# Designing a nanobody against a bacterial SCP2 domain

Let's begin with a phenylalanine. It sat on a helix among exposed methionines, the only aromatic residue in a greasy patch on our target, a bacterial SCP2 domain-containing protein. Every structure and binding effect I'll describe was computed, and none was measured at the bench.

The target: MSELTARDVIMRMPEAFQPDKAQGVNATIQYSLTGEGGGDWYIVIAEGTCSVHEGRAEKADVTLTMDARDFVDIATGKLDAMKAFMSGKLKVSGNMMLATRLTSFFRMG

The starting nanobody: EVQLQASGGGLVQAGGSLRLSCAASGRTSNLFIMAWFRQAPGKEREFVTAILVRSGGTSYTDSVKGRFTISRDNAKNTVYLEMNSLKPEDTAVYYCATRELYVDSDGRQQVSPFYWGQGTQVTVSS

Modelled complex:
């Protein structure tokens, strides 16, 4: 196992999902990952479940844009999400209040 | 537009404590996140800590975790940085910064560029 890719991470996000942290949340979150290993995926959270889909959602409540490597670093705890946001590495549009809660919905590590 | 005033810096011996304040004035109703950065001589400005204005959620860079605490007084639009167990490597000019949440002409939520305060010097002697 040489390197963890953005695809490896995002496809396993449903396994890391914490339904108790996302009570009452029904939302589509678009990940627009740039650079090497990038691509588009979206996550659907509905009624305590989480599913991942390749491509672009027709309508997303939150869109997260970042370099694919930064995404992996955030997911693995090497880069703090708030630090990435404040440094411009993570761009967020849509429902900003929901966006601030996203990291709590998923187990780190 | 929003204006930030940082204060509380000074000279302190290693192991000591300081409390920094950052007061926001002017346009303050849309503040989204408030943060502290620092810049040591010859180095680039680096992130230290931040707090979300509404939720109070916090984040810390690894080198200060457990030693520094950010807090906010919503009524005064002021954030504080309690710095404990200070080390010579904490010596820097400390800057507070903020970003606003606003609605653009299309009705979409957006986050502003950074608004920066003037720095306050923290010097930790060994």
């Amino acid at each position: 196992m040489s390197e963890l890719t953005a695809r490896d991470v995002i496809m396993r996000m449903p396994e890391a999902f914490q339904p108790d942290k996302a009570q009452g949340v029904n939302a589509t979150i678009q990940y627009s990952l740039t650079g090497e290993g990038g691509g588009d995926w979206y996550i659907v959270i509905a009624e305590g479940t989480c599913s991942v889909h390749e491509g672009r959602a027709e309508k997303a409540d939150v869109t997260l844009t970042m370099d694919a490597r930064d995404f992996v670093d955030i997911a693995t705890g090497k880069l703090d999400a708030m630090k990435a946001f404040m440094s411009g590495k993570l761009k967020v549009s849509g429902n900003m209040m929901l966006a601030t809660r996203l990291t709590s919905f998923f187990r780190m590590g | 537009e929003v204006q930030l005033q940082a204060s509380g810096g000074g000279l302190v011996q290693a192991g000591g404590s300081l409390r920094l304040s950052c007061a926001a004035s002017g346009r303050t109703s849309n503040l989204f996140i408030m943060a502290w950065f620092r810049q040591a001589p010859g180095k680039e400005r680096e992130f230290v800590t931040a707090i979300l204005v509404r939720s109070g959620g916090t984040s810390y860079t690894d080198s200060v975790k457990g030693r520094f605490t950010i807090s906010r007084d919503n009524a005064k639009n002021t954030v504080y940085l309690e710095m404990n167990s200070l080390k010579p490597e904490d010596t820097a000019v400390y800057y507070c910064a903020t970003r606003e949440l606003y609605v653009d002409s299309d009705g979409r939520q957006q986050v502003s560029p950074f608004y920066w305060g003037q720095g306050t010097q923290v010097t930790v002697s060994s």

I'll number each chain sequentially, without an antibody scheme. The nanobody initially covered target M82, F85 and M86 on one helix, and M96, M97 and T100 nearby.

1. The first candidate carried S105R, at a CDR3 serine with no lasting target contact. My read of the prediction: probably no real difference. The arginine found no steady partner either, which likely explained the tie, and the starting design stayed.

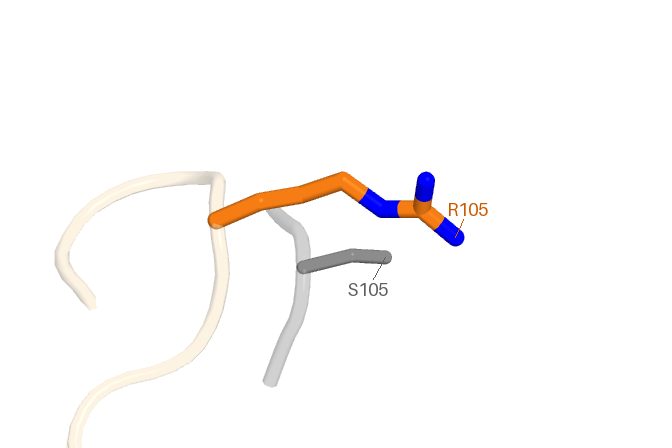
S105R, with no target residue near enough to draw; close-ups show the old side chain in gray, the new in orange and target residues in blue. In every panel, a dashed line is a polar contact in that particular model; the text follows the consensus of the predictions, so the two can differ.

2. V111A trimmed a CDR3 valine that lay against target F85 and M96. This variant was predicted to be a much stronger binder and became the best design so far. The alanine touched only F85, but binder R108 gained hydrogen bonds to target T63 and the A60 backbone. Binder A35 also reached target M86, while binder A50 left M82. Perhaps removing the branched side chain let the loop settle differently.

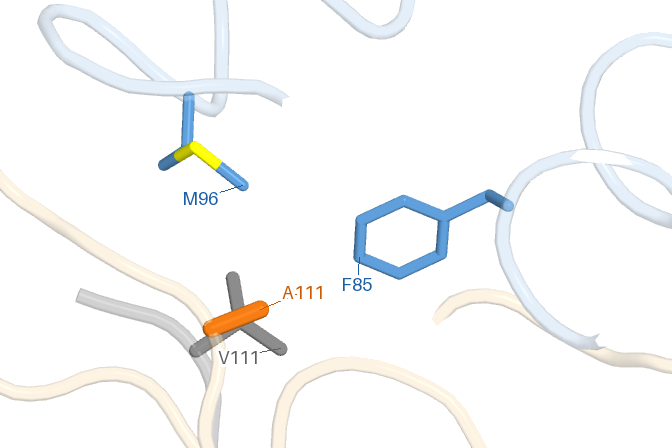
V111A beside target F85 and M96.

3. A97M and R99K came together in CDR3. A97 had grazed target M86, while R99 touched F85 and M86 and hydrogen-bonded to the F85 backbone. Compared with the best design so far, the pair showed a loss of predicted affinity. The new methionine met M86, but lysine lost that contact and the hydrogen bond, and binder R108 released target T63. Arginine's reach may have mattered, though neither swap was tested alone.

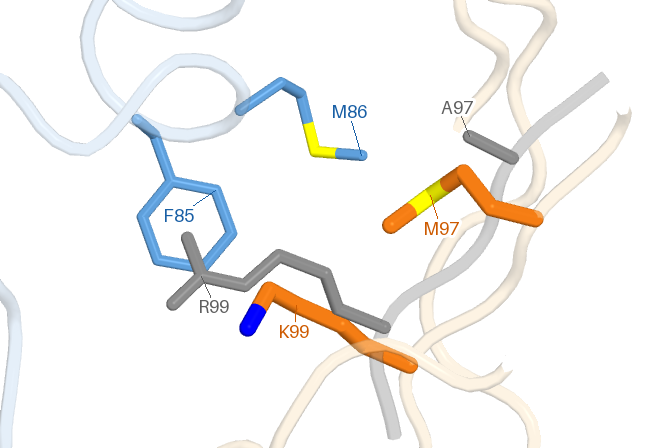
A97M and R99K with target F85 and M86.

4. Next came I33D and G57T. In CDR1, I33 had nestled against target M82, F85 and M86, while G57 in CDR2 merely brushed M82. My read of the model: probably a large loss in affinity. Aspartate kept only M86, and binder A35, F37 and A111 lost contacts, while threonine still just brushed M82. I suspect the cost of burying a charge in grease, but threonine may have contributed.

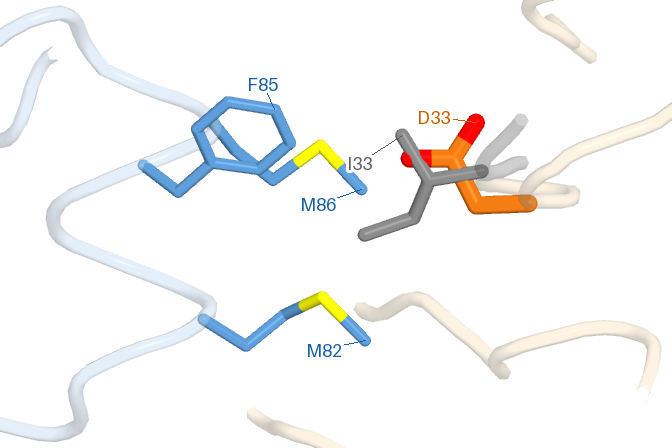
I33D facing target M82, F85 and M86.

5. G57L and S59Y changed that same glycine and a CDR2 serine that hydrogen-bonded to target D80 and rested on M82. The candidate was modelled as a far weaker binder than the best design so far. Tyrosine kept M82 without the bond, leucine found no stable contact, and binder I33, A35 and L52 lost packing. The added bulk may have displaced these neighbors.

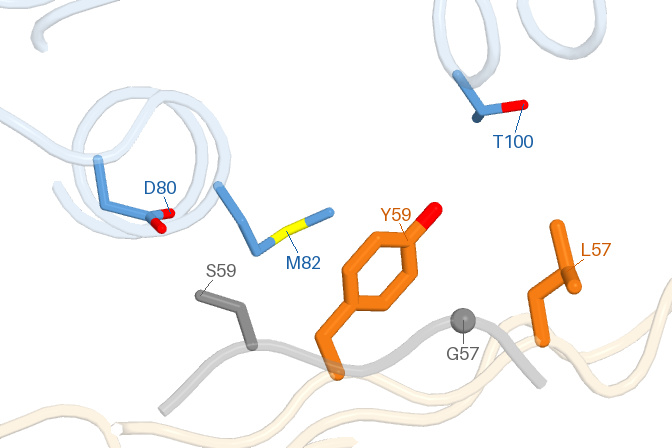
G57L and S59Y near target D80, M82 and T100.

6. F32V replaced a CDR1 ring that spanned target F85, M96 and T100. Against the best design so far, computed affinity fell. Valine held F85 and M96 but missed T100, probably because it was too short.

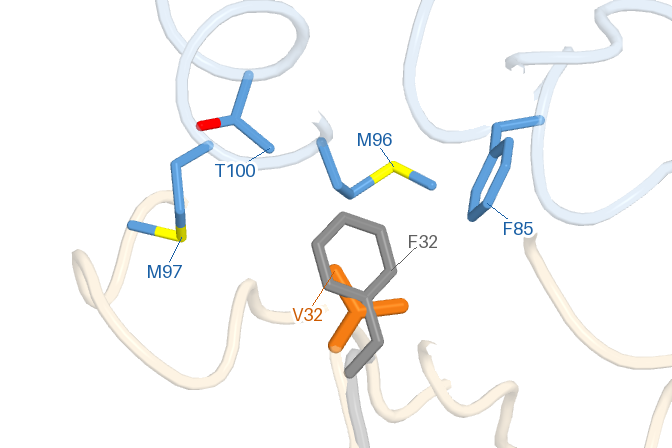
F32V among target F85, M96, M97 and T100.

7. I51T altered a CDR2 isoleucine that only skimmed target M82. Here I read the prediction as a probable loss in affinity. Threonine skimmed M82 too, and binder A50 regained its contact there, so the contacts did not explain the result.

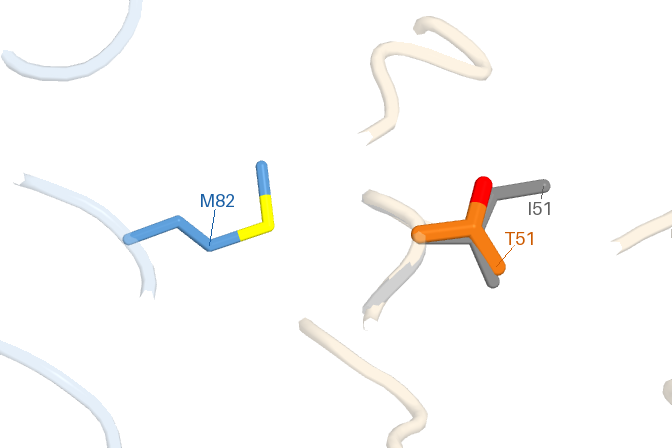
I51T next to target M82.

8. S59I, on its own, replaced the serine that bonded to target D80 and touched M82. This variant was predicted to bind far more weakly than the best design so far. It could not be placed reliably on the target, leaving no contacts to inspect. With tyrosine also faring poorly, I inferred that the spot suited a small hydrogen-bonding side chain.

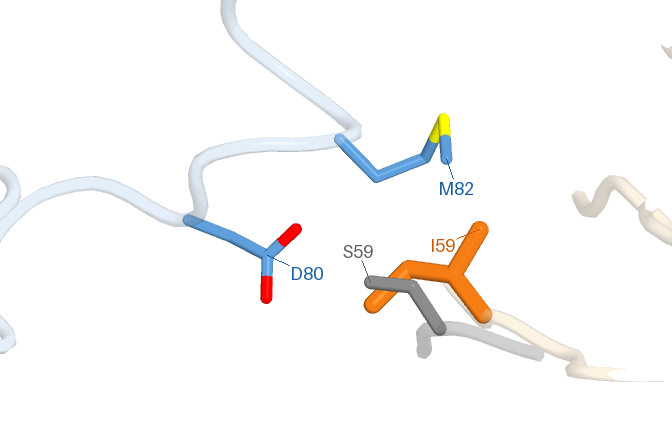
S59I with target D80 and M82.

9. F32Y was paired with R108S. F32 had covered target F85, M96 and T100, while R108 in CDR3 lay on G94 and hydrogen-bonded to T63 and the backbones of A60 and S93. Relative to the best design so far, the pair lost predicted affinity. Tyrosine kept the ring's contacts and added a bond to the M96 backbone, while serine only grazed G94. Either swap could have been responsible.

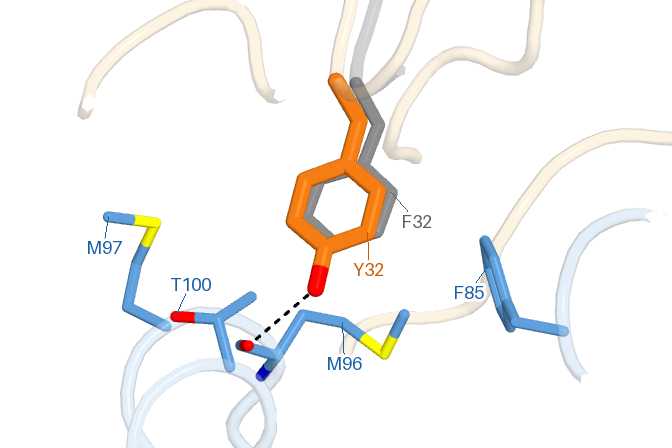
F32Y beside target F85, M96, M97 and T100.

10. F32Y then came alone, at the ring touching target F85, M96 and T100. My read of the computation: probably a large loss against the best design so far. Yet tyrosine kept those partners, added target M97 and bonded to the M96 backbone. Burying its hydroxyl may have cost more than the bond repaid. Since the previous pair fared less badly, I couldn't blame that loss on R108S.

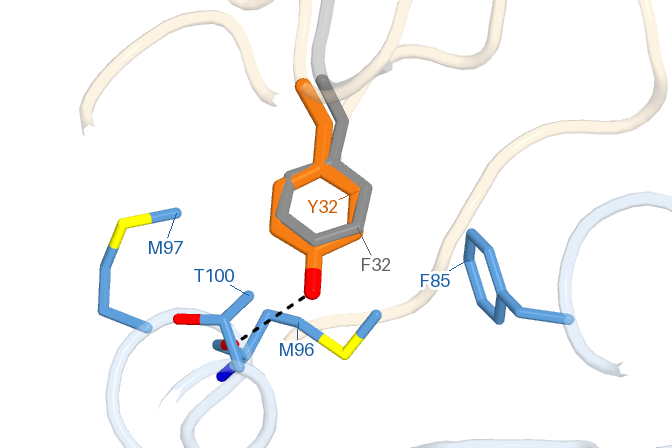
F32Y amid target F85, M96, M97 and T100.

11. Q109E and A111P arrived together in CDR3. Q109 had leaned on target M96 and hydrogen-bonded to the G94 and M96 backbones, and A111 touched F85. The candidate was predicted to be a stronger binder and became the best design so far. Its contacts were unchanged. Proline may have stiffened the loop, or the new charge may have helped, but I couldn't separate them.

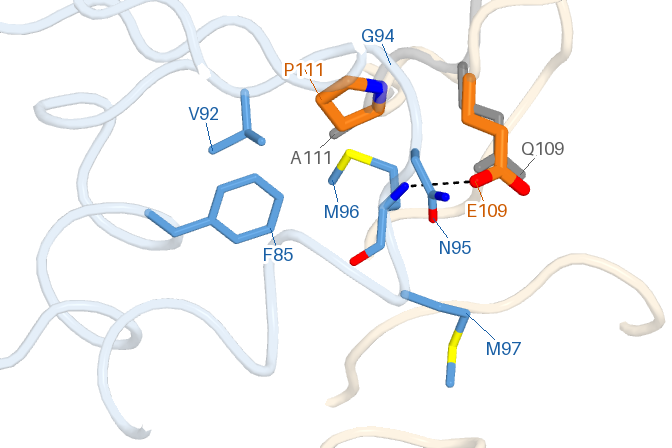
Q109E and A111P with target F85, V92 and G94 through M97.

12. L52W enlarged a CDR2 leucine that bridged target M82 and T100. Compared with the new best design so far, it showed a steep drop in predicted affinity. No trustworthy binding arrangement emerged, and my guess was that tryptophan did not fit.

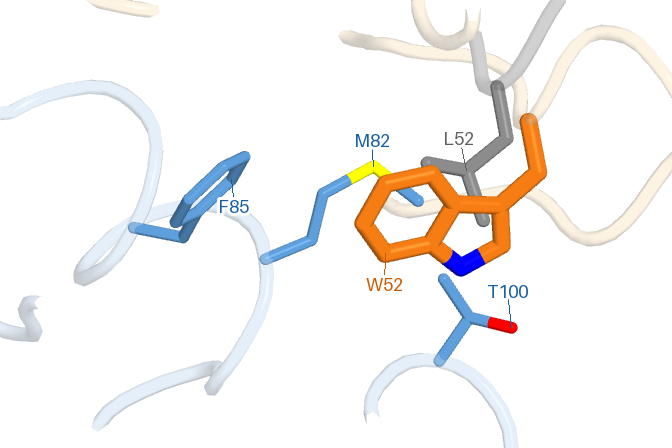
L52W near target M82, F85 and T100.

13. L52Y and E109S changed that bridging leucine and the glutamate that engaged target G94 and M96. I read this prediction as a probable large loss in affinity. Tyrosine still touched M82 and T100, while serine kept the G94 bond and M96 packing but lost the M96 bond. Crowding by the ring, the missing bond, or both could have been at work.

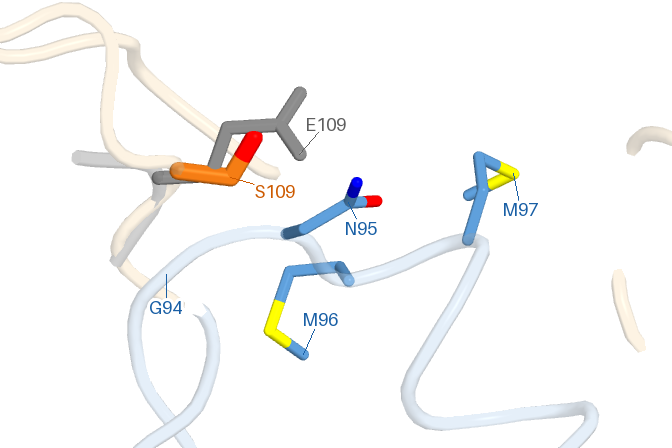
E109S alongside target G94, N95, M96 and M97.

14. E109T changed only the glutamate, which rested on target M96 and bonded to the G94 and M96 backbones. This variant was modelled as a weaker binder than the best design so far. Like serine, threonine lost the M96 bond, and binder R108 also slipped off target G94. Reaching that backbone apparently took the length of glutamine or glutamate.

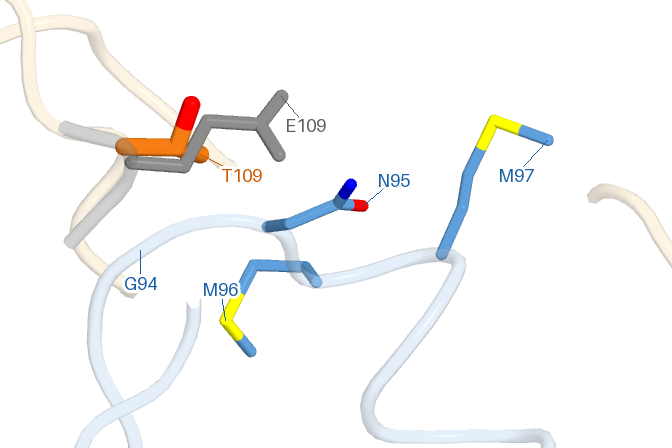
E109T alongside target G94, N95, M96 and M97.

15. F114V shrank a CDR3 ring that sat against target M86. Compared with the best design so far, this candidate gained predicted affinity and took its place. Valine still touched M86, so the contacts offered no clear explanation, though a smaller group may have fitted more comfortably.

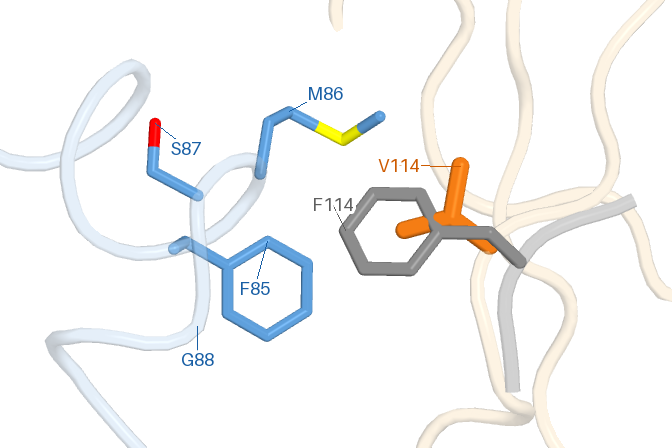
F114V by target F85, M86, S87 and G88.

16. Q110L replaced a CDR3 glutamine in glancing contact with target V92 and S93. My read of the model: probably no real difference, and the swap was not kept. Leucine only brushed S93, suggesting that this side chain contributed little.

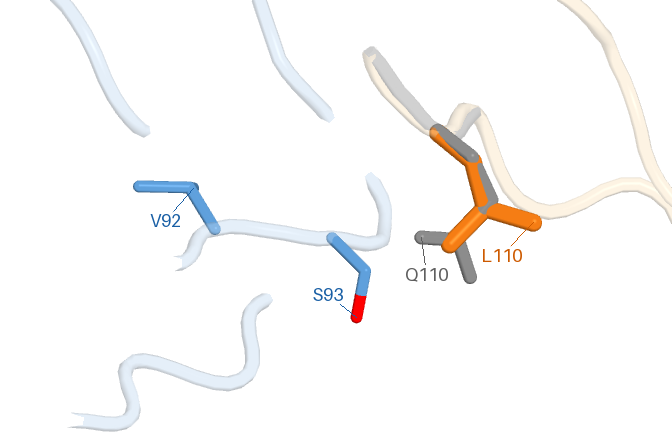
Q110L near target V92 and S93.

The overall best was candidate 15, carrying Q109E, V111P (by way of alanine) and F114V. It was predicted to bind far better than the start, with a confidently modelled interface.

Its sequence: EVQLQASGGGLVQAGGSLRLSCAASGRTSNLFIMAWFRQAPGKEREFVTAILVRSGGTSYTDSVKGRFTISRDNAKNTVYLEMNSLKPEDTAVYYCATRELYVDSDGREQPSPVYWGQGTQVTVSS

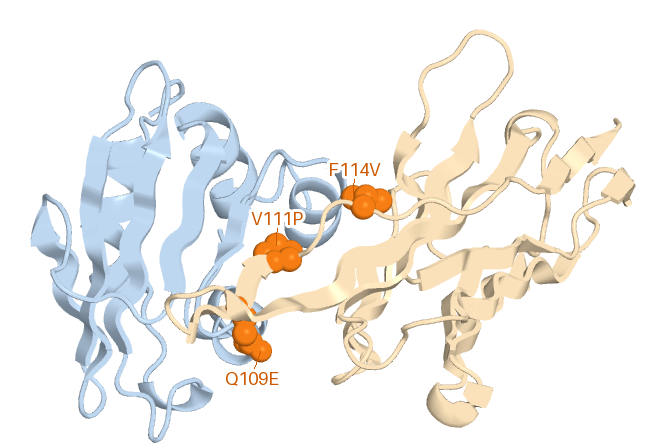
The final complex, with the target pale blue, the binder pale orange and side chains that differ from the start as orange spheres.

So what did this target want? The predictions favored a nonpolar cover over its phenylalanine and methionines, built around binder F32, I33 and L52 and supported by A35, F37, F47 and L101. Around that cover they favored hydrogen-bonding side chains of suitable length: a small serine at 59 for target D80, probably arginine at 99 for the F85 backbone, and glutamate or glutamine at 109 for the M96 backbone. Binder R108 added bonds whose worth was never isolated.

They also favored alanine over valine at binder 111, then proline there together with E109, and valine over phenylalanine at 114. Positions 105 and 110 were indifferent to the swaps tried. The predictions argued against shortening or hydroxylating binder F32, threonine at 51, bulky replacements at 52 or 59, short side chains at 109 and, less certainly, a charge at 33.